# Side chains at the interface of a minibinder and a BP74 domain protein

Our target was the BP74 N-terminal domain-containing protein.

Target sequence: MEEAYFEVIDAWEDTLIIKLIDPIRIQEARDILAGRETEKTHVMGTVVKQPADYNPGWSYHLSPFSIQFFATAIEVCDGAFRDVEKYLEEVCGAFLPNCVFCPWASRLTKEVYIGDVPSDRII

Starting minibinder: SYKEELVEIFKEILRANGRFTVSRKEFLKVFDAFHKEYGIDNNAEIYGILGDALEQAIKEVKAEQ

Modelled complex:
């Protein structure tokens, strides 16, 4: 029944909100933000080609059930948040095969609360 | 264990490549073989397993040199 939301920023300064529903993943995210975890700090998950309420600026989100943190760059699933949006039709095919997205250059920046997510990202 | 087997598979690929990285095609072939053999539904979980094995394989090949 636990859930928590975190902001992730990529190398191009775009932001994506992730939702975590596993207490273990939530604690891992908090350890990363606190500097207690320094190795497995990069987010990975499977792309769902539908917007999420907590993430209205994007036409996709990462499945809360799939999210984990990893250390070693994996080229085949790496990319920018904007490129996932731009090439969404190619995702789970030629782009990001198996639907896995692992933006290695991204970083967790803060925990966010429902009601703090800006609705003004909708055009 | 499958983790030990994955490490050895990646070590052979790294030695053949002569560098400490695997190509997109090489990674996806390992993914396909693993996915067909084991019933893990979460593709990101498989990528995590492969990534950990690849990291270990890189460490071991570097240590041989």
């Amino acid at each position: 029944m636990e859930e928590a939301y975190f902001e992730v920023i990529d190398a191009w300064e775009d932001t994506l909100i992730i939702k975590l529903i596993d207490p273990i993943r939530i604690q891992e995210a908090r350890d990363i933000l606190a500097g207690r975890e320094t190795e497995k700090t990069h987010v990975m998950g499977t792309v769902v080609k539908q917007p999420a309420d907590y993430n209205p600026g994007w036409s996709y989100h990462l499945s809360p059930f799939s999210i984990q943190f990893f250390a070693t760059a994996i080229e085949v699933c790496d990319g920018a948040f904007r490129d996932v949006e731009k090439y969404l039709e190619e995702v789970c095919g030629a782009f990001l095969p198996n639907c896995v997205f692992c933006p290695w250059a991204s970083r967790l920046t803060k925990e966010v609360y429902i009601g703090d997510v800006p609705s003004d990202r909708i055009i | 264990s499958y983790k030990e087997e994955l490490v050895e598979i990646f070590k052979e690929i790294l030695r053949a490549n002569g560098r400490f990285t695997v190509s997109r095609k090489e990674f996806l072939k390992v993914f396909d073989a693993f996915h067909k053999e084991y019933g893990i539904d979460n593709n990101a979980e498989i990528y995590g397993i492969l990534g950990d094995a690849l990291e270990q394989a890189i460490k071991e090949v570097k240590a041989e040199q």

Every structure and outcome here came from computer prediction, not from an assay.

## Helix 3 and the surface around target Met44

We began with A44D, in the binder's third helix, and the predicted grip on the target was far looser than before. Binder Ala44 had rested against target Met44 and Gly45; with aspartate, no reliable complex emerged. Presumably this snug, uncharged site could not repay the cost of stripping water from a carboxylate. The starting design remained the best so far, our incumbent.

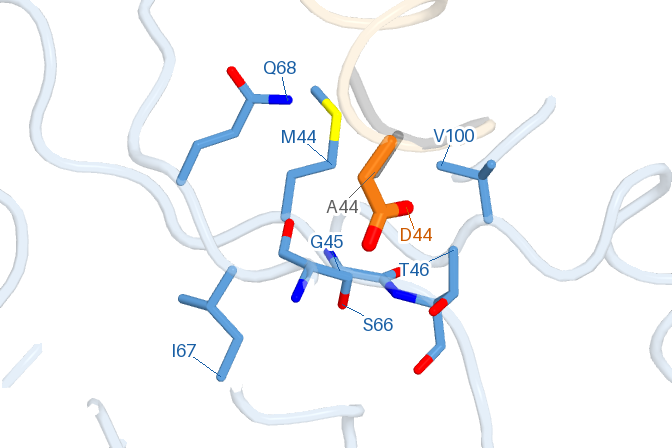
A44D laid onto the earlier pose near target Met44, Gly45 and Val100, with the old side chain gray, the new one orange and target residues blue. These views use one predicted model apiece and draw its polar contacts as dashes; some don't hold up in repeat predictions, and the text doesn't count them.

Next came A44V/E55Y, both in helix 3, and the computed verdict was an improved binder. Binder Val44 kept alanine's partners and added target Thr46, Ser66, Gln68 and Val100. Binder Glu55 had hydrogen-bonded to target Thr72 but sat near the like charge of target Glu39. Tyrosine instead hydrogen-bonded to that glutamate and lay against it and target Ala71 and Thr72.

Elsewhere, binder Leu54 reached target Thr72, while binder Arg24 and Asn42 left target Pro97 and Ser66, respectively. Fuller packing and relief of repulsion were both plausible causes, though neither substitution was tested alone. This variant became the incumbent.

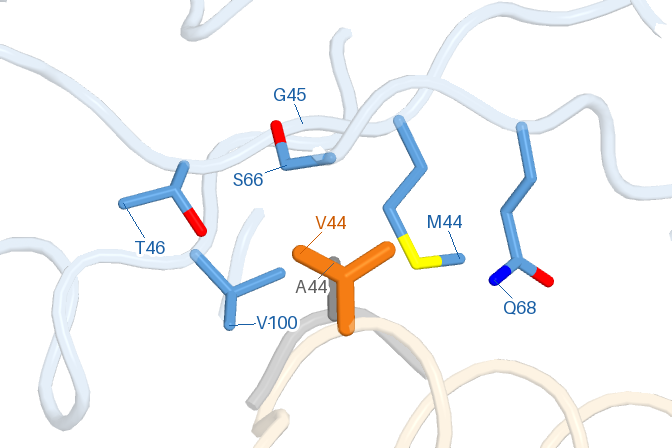
A44V among target Met44, Gly45, Thr46, Ser66, Gln68 and Val100.

The Y47L variant, one turn along from position 44, was expected to bind far more weakly than the incumbent. Binder Tyr47 had nestled among target Met44, Val76, Cys77, Asn98 and Val100, hydrogen-bonding to Asn98 and the Pro97 backbone. Leucine gave no dependable placement, probably because it offered neither tyrosine's reach nor its hydroxyl.

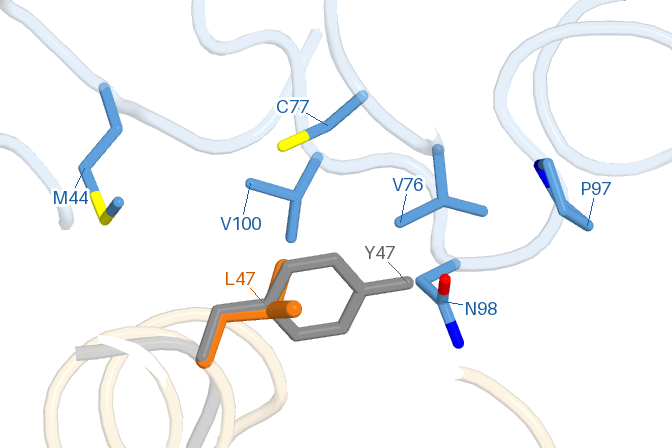
Y47L with target Met44, Val76, Cys77, Pro97, Asn98 and Val100.

When Y47F was assessed, it underperformed the incumbent by a wide predicted margin. The ring still met target Met44, Val76, Cys77 and Val100, and binder Arg24 regained target Pro97. But both hydrogen bonds vanished, along with the packing against target Asn98. Since only a hydroxyl had been removed, its polar links appeared to matter greatly.

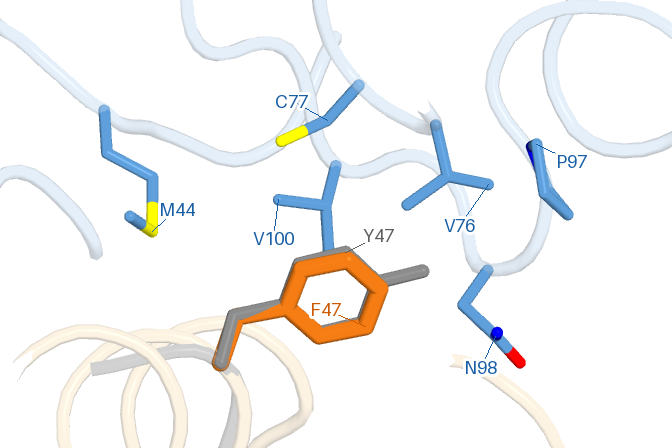
Y47F beside target Met44, Pro97 and Asn98.

## Helix 2 and the patch around target Val76

With F27Y/E45F, the modelled grip was looser than the incumbent's. Binder residue 27, in helix 2, lay against target Ile74 and Val76 with either ring, while binder residue 45, in helix 3, only grazed target Gln68 before and after. The contacts did not explain the loss, and this pair could not tell us which substitution caused it.

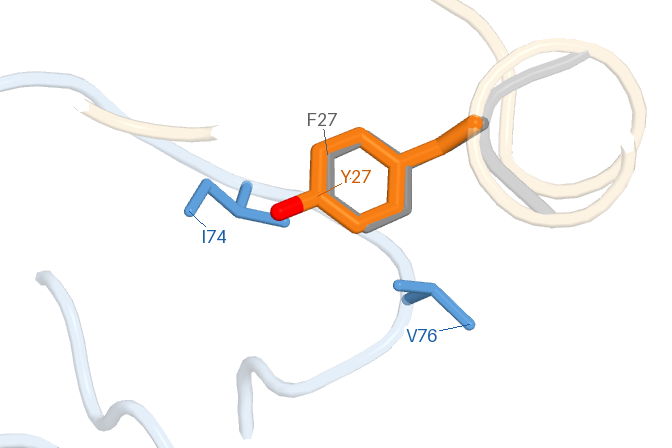
F27Y next to target Ile74 and Val76.

For R24F, in helix 2, the computed verdict was an impaired binder. Binder Arg24 had leaned on target Val76 and hydrogen-bonded to the backbone of target Ala94. Phenylalanine touched target Glu75 and Val76 but had no donor for that bond, which may have steadied the helix. Farther away, binder Val44 lost target Thr46 and Ser66, and binder Leu54 lost target Thr72.

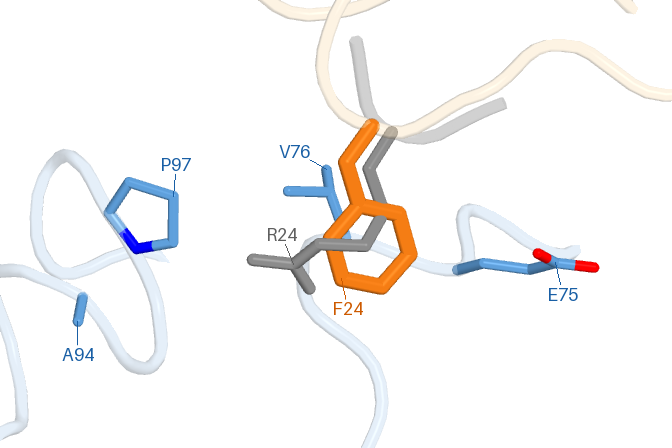
R24F with target Glu75, Val76, Ala94 and Pro97.

The F27Y/Y47M variant was expected to show much weaker binding than the incumbent. It could not be placed with confidence, so we had no new contacts to read. Flexible methionine lacked the ring and hydroxyl that binder Tyr47 had presented to target Pro97 and Asn98, a likely cost, though the substitution at position 27 may have contributed too.

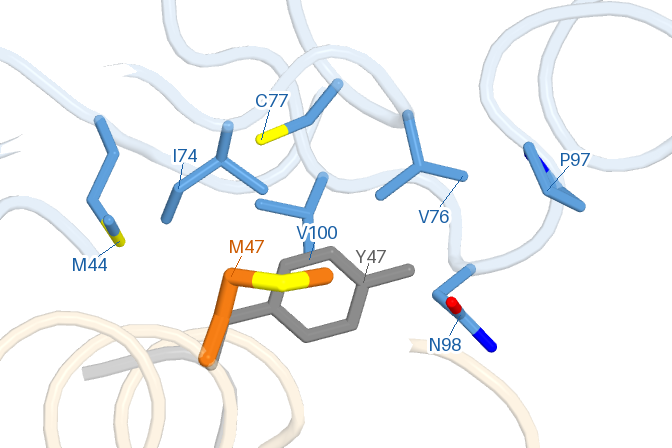
Y47M amid target Met44, Val76, Pro97 and Asn98.

Assessed alone, F27Q fell far short of the incumbent in the prediction. Binder Phe27 had covered target Ile74 and Val76, and with glutamine no trustworthy arrangement was found. A polar amide was presumably a poor partner for those branched hydrocarbon side chains.

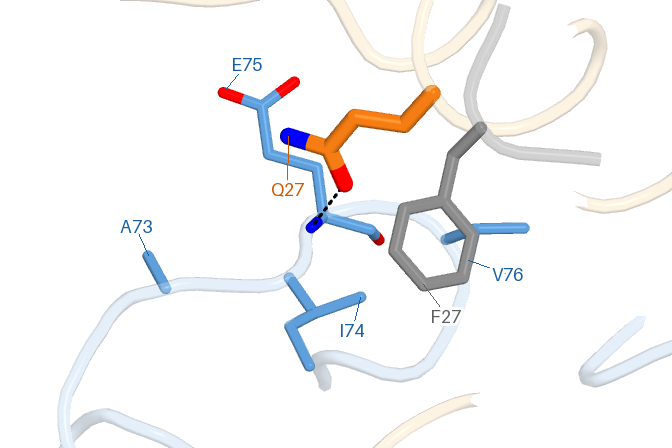
F27Q alongside target Ala73, Ile74, Glu75 and Val76.

With R24M/F31Q, both in helix 2, the predicted grip was much looser. Binder Met24 touched target Glu75 and Val76 but gave up arginine's hydrogen bond to target Ala94. Binder Phe31 had pressed against target Asn98, which glutamine merely brushed. Either loss might have mattered, and A44V/E55Y remained the incumbent.

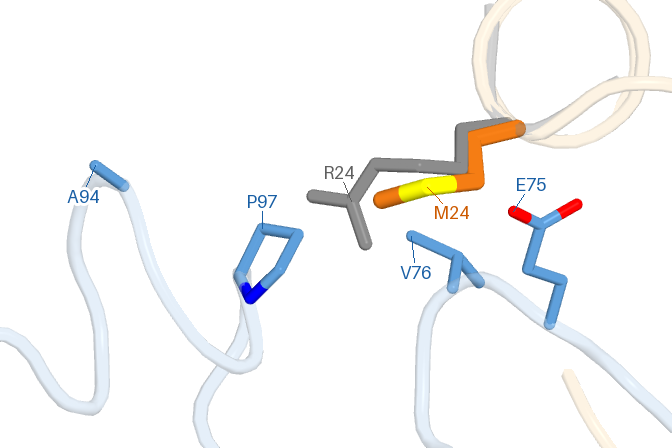
R24M near target Glu75, Val76, Ala94 and Pro97.

## The loop around target Asn98

Then came F31H/N43D, spanning helices 2 and 3, and the computed verdict was an improved binder. The contacts offered no clear reason. Binder His31 only skimmed target Asn98, where phenylalanine had packed. Binder Asp43 stayed against that same residue but lacked asparagine's hydrogen bond to its backbone, and binder Val44 lost its packing against target Thr46 and Gln68. Both substitutions were carried forward, with neither taking the credit alone.

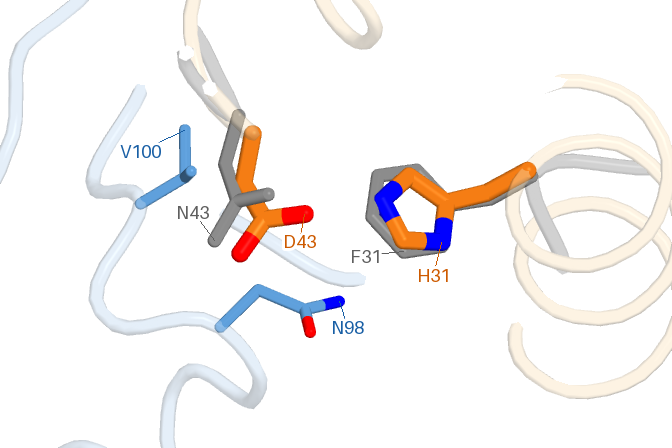
N43D and F31H with target Asn98 and Val100.

The F27M/Y47E variant was expected to bind far more weakly than this new incumbent. No credible complex was obtained. The binder had surrendered both the ring over target Ile74 and Val76 and the ring beside target Met44 and Val100. Putting glutamate's charge in the latter, largely nonpolar site probably added to the cost.

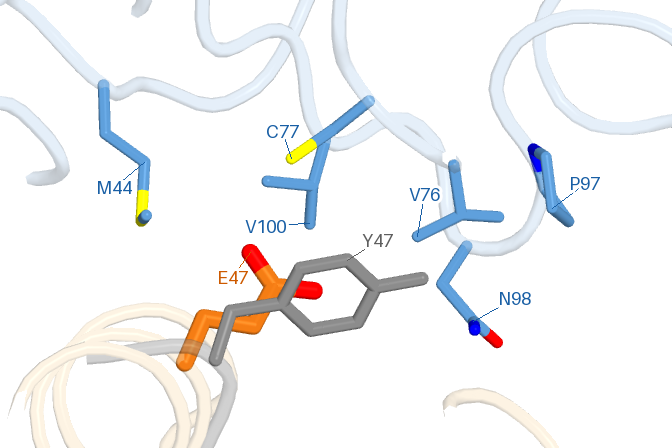
Y47E laid onto the earlier pose, with target Met44, Pro97, Asn98 and Val100.

On assessment, Y47F/L54Y, both in helix 3, was predicted to underperform the incumbent badly. Binder Leu54 had rested on target Thr72, but the variant's placement was too uncertain to show what tyrosine did there. Removing the hydroxyl of binder Tyr47 had already been costly alone, so we learned little about position 54.

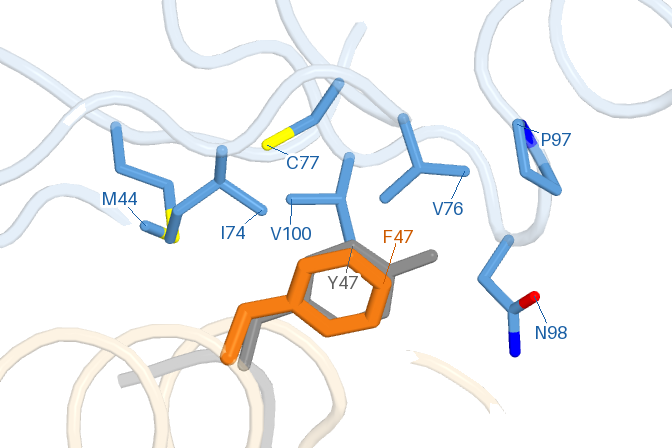
Y47F surrounded by target Met44, Ile74, Val76, Pro97 and Asn98.

## Both helices along target Gln68 to Val76

With G51A, in helix 3, the predicted grip was tighter than before. Binder Gly51 had made glancing contact with target Thr72 and Ile74; alanine kept those and lightly reached target Met44 and Phe70 as well. Its methyl group may have filled a little empty space, or helped because alanine favors a helix more than glycine does. This variant became the incumbent.

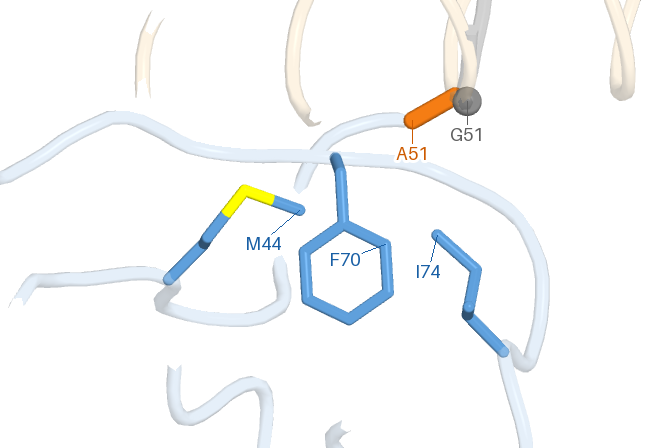
G51A with target Met44, Phe70 and Ile74.

For F27Y, now on its own, the computed verdict was a severely impaired binder. The ring still covered target Ile74 and Val76, while binder Tyr55 lost its packing against target Glu39. Those small differences hardly accounted for so large a drop. One possibility was that the added hydroxyl, like glutamine's amide earlier, sat poorly at a nonpolar patch.

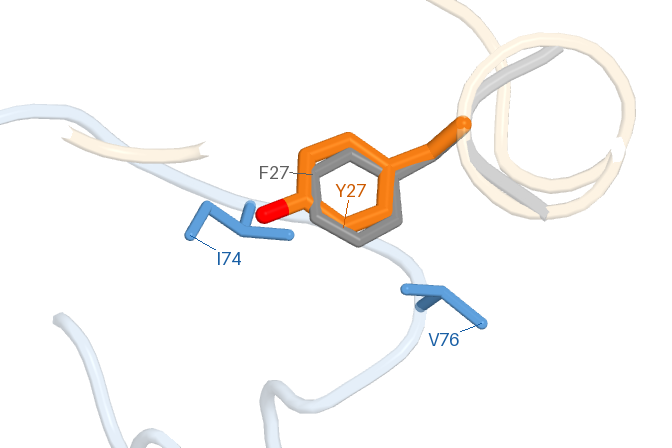
F27Y shown with target Ile74 and Val76.

R24F, tried again on the current incumbent, was expected to bind much more weakly. This time the ring met target Val76 and Pro97, and once more the hydrogen bond to target Ala94 disappeared. Every replacement of binder Arg24 had lost that bond, suggesting that nonpolar contact could not stand in for it.

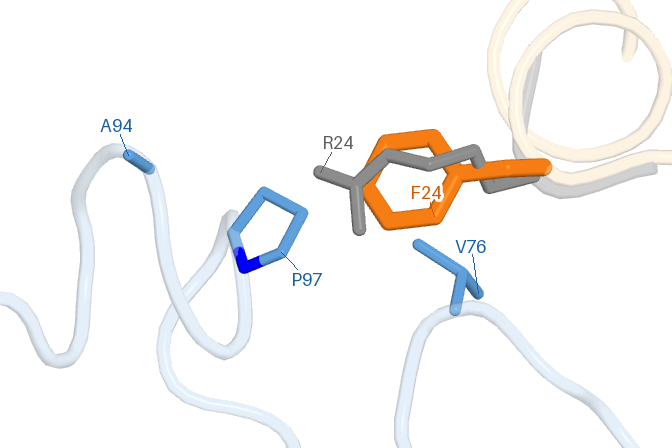
R24F beside target Val76, Ala94 and Pro97.

When G48A/Y55E, both in helix 3, was assessed, its predicted performance fell far below the incumbent's. Binder residue 48 only grazed target Met44 and Gln68 in either form. Binder Glu55 gave up tyrosine's hydrogen bond and packing, and put a negative charge back near target Glu39.

Binder Arg24 and Val44 gained target Pro97 and Thr46, respectively, but the valine lost a backbone hydrogen bond to target Gln68, and binder Tyr47 no longer packed against target Asn98. Position 55 offered the readier explanation, although it was not isolated.

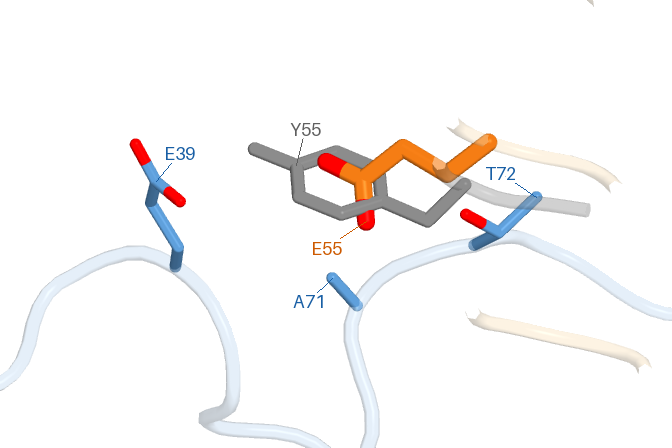
Y55E near target Glu39, Ala71 and Thr72.

With Y47T/Y55I, the modelled grip was far looser, and the incumbent stayed. No reliable binding arrangement emerged. Binder Tyr47 had hydrogen-bonded to target Pro97 and Asn98, and binder Tyr55 to target Glu39. Threonine was probably too short to replace the first, isoleucine had no hydroxyl to replace the second, and such beta-branched residues generally suit helices less well.

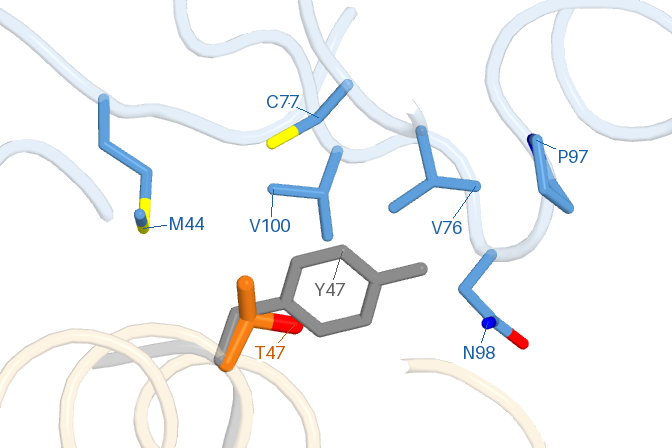
Y47T laid onto the earlier pose, with target Met44, Cys77, Pro97 and Asn98.

## The whole interface

The best design overall carried F31H/N43D/A44V/G51A/E55Y and was predicted to bind far better than the start, with a confidently modelled interface.

Final sequence: SYKEELVEIFKEILRANGRFTVSRKEFLKVHDAFHKEYGIDNDVEIYGILADALYQAIKEVKAEQ

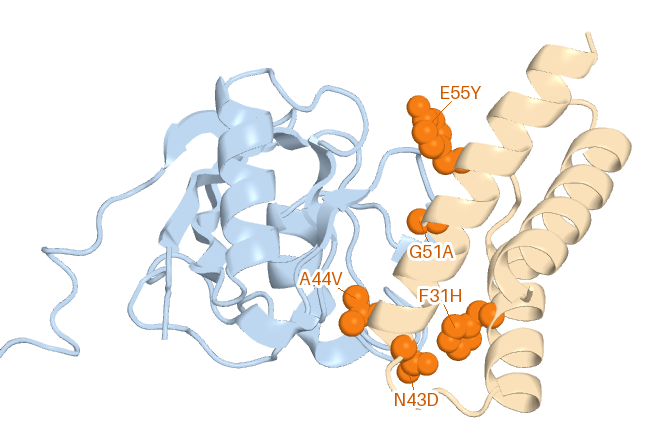
The final complex, with the target pale blue, the binder pale orange and side chains that differ from the start as orange spheres.

So what did this target want? The predictions favored tyrosine at binder position 47, its ring against target Met44, Cys77 and Val100 and its hydroxyl bonded to target Pro97 and Asn98. In helix 2, they favored binder Phe27 over target Ile74 and Val76, and binder Arg24 reaching the backbone of target Ala94. Binder Leu28, against target Val76 and Pro97, and binder Asp52, salt-bridged to target Lys40, also belonged to the interface but were never varied.

Along the binder's third helix, the predictions favored compact nonpolar side chains, valine at 44 and alanine at 51, and a neutral, hydrogen-bonding tyrosine at 55. The gain from binder Val44 and Tyr55 came as a pair, as did that from binder His31 and Asp43.

They argued against aspartate at binder position 44, a polar group at 27, a nonpolar replacement at 24 and, less directly, a negative charge facing target Glu39. Even near-identical rings were not interchangeable: the predictions favored keeping the hydroxyl at binder position 47 and leaving it off at 27.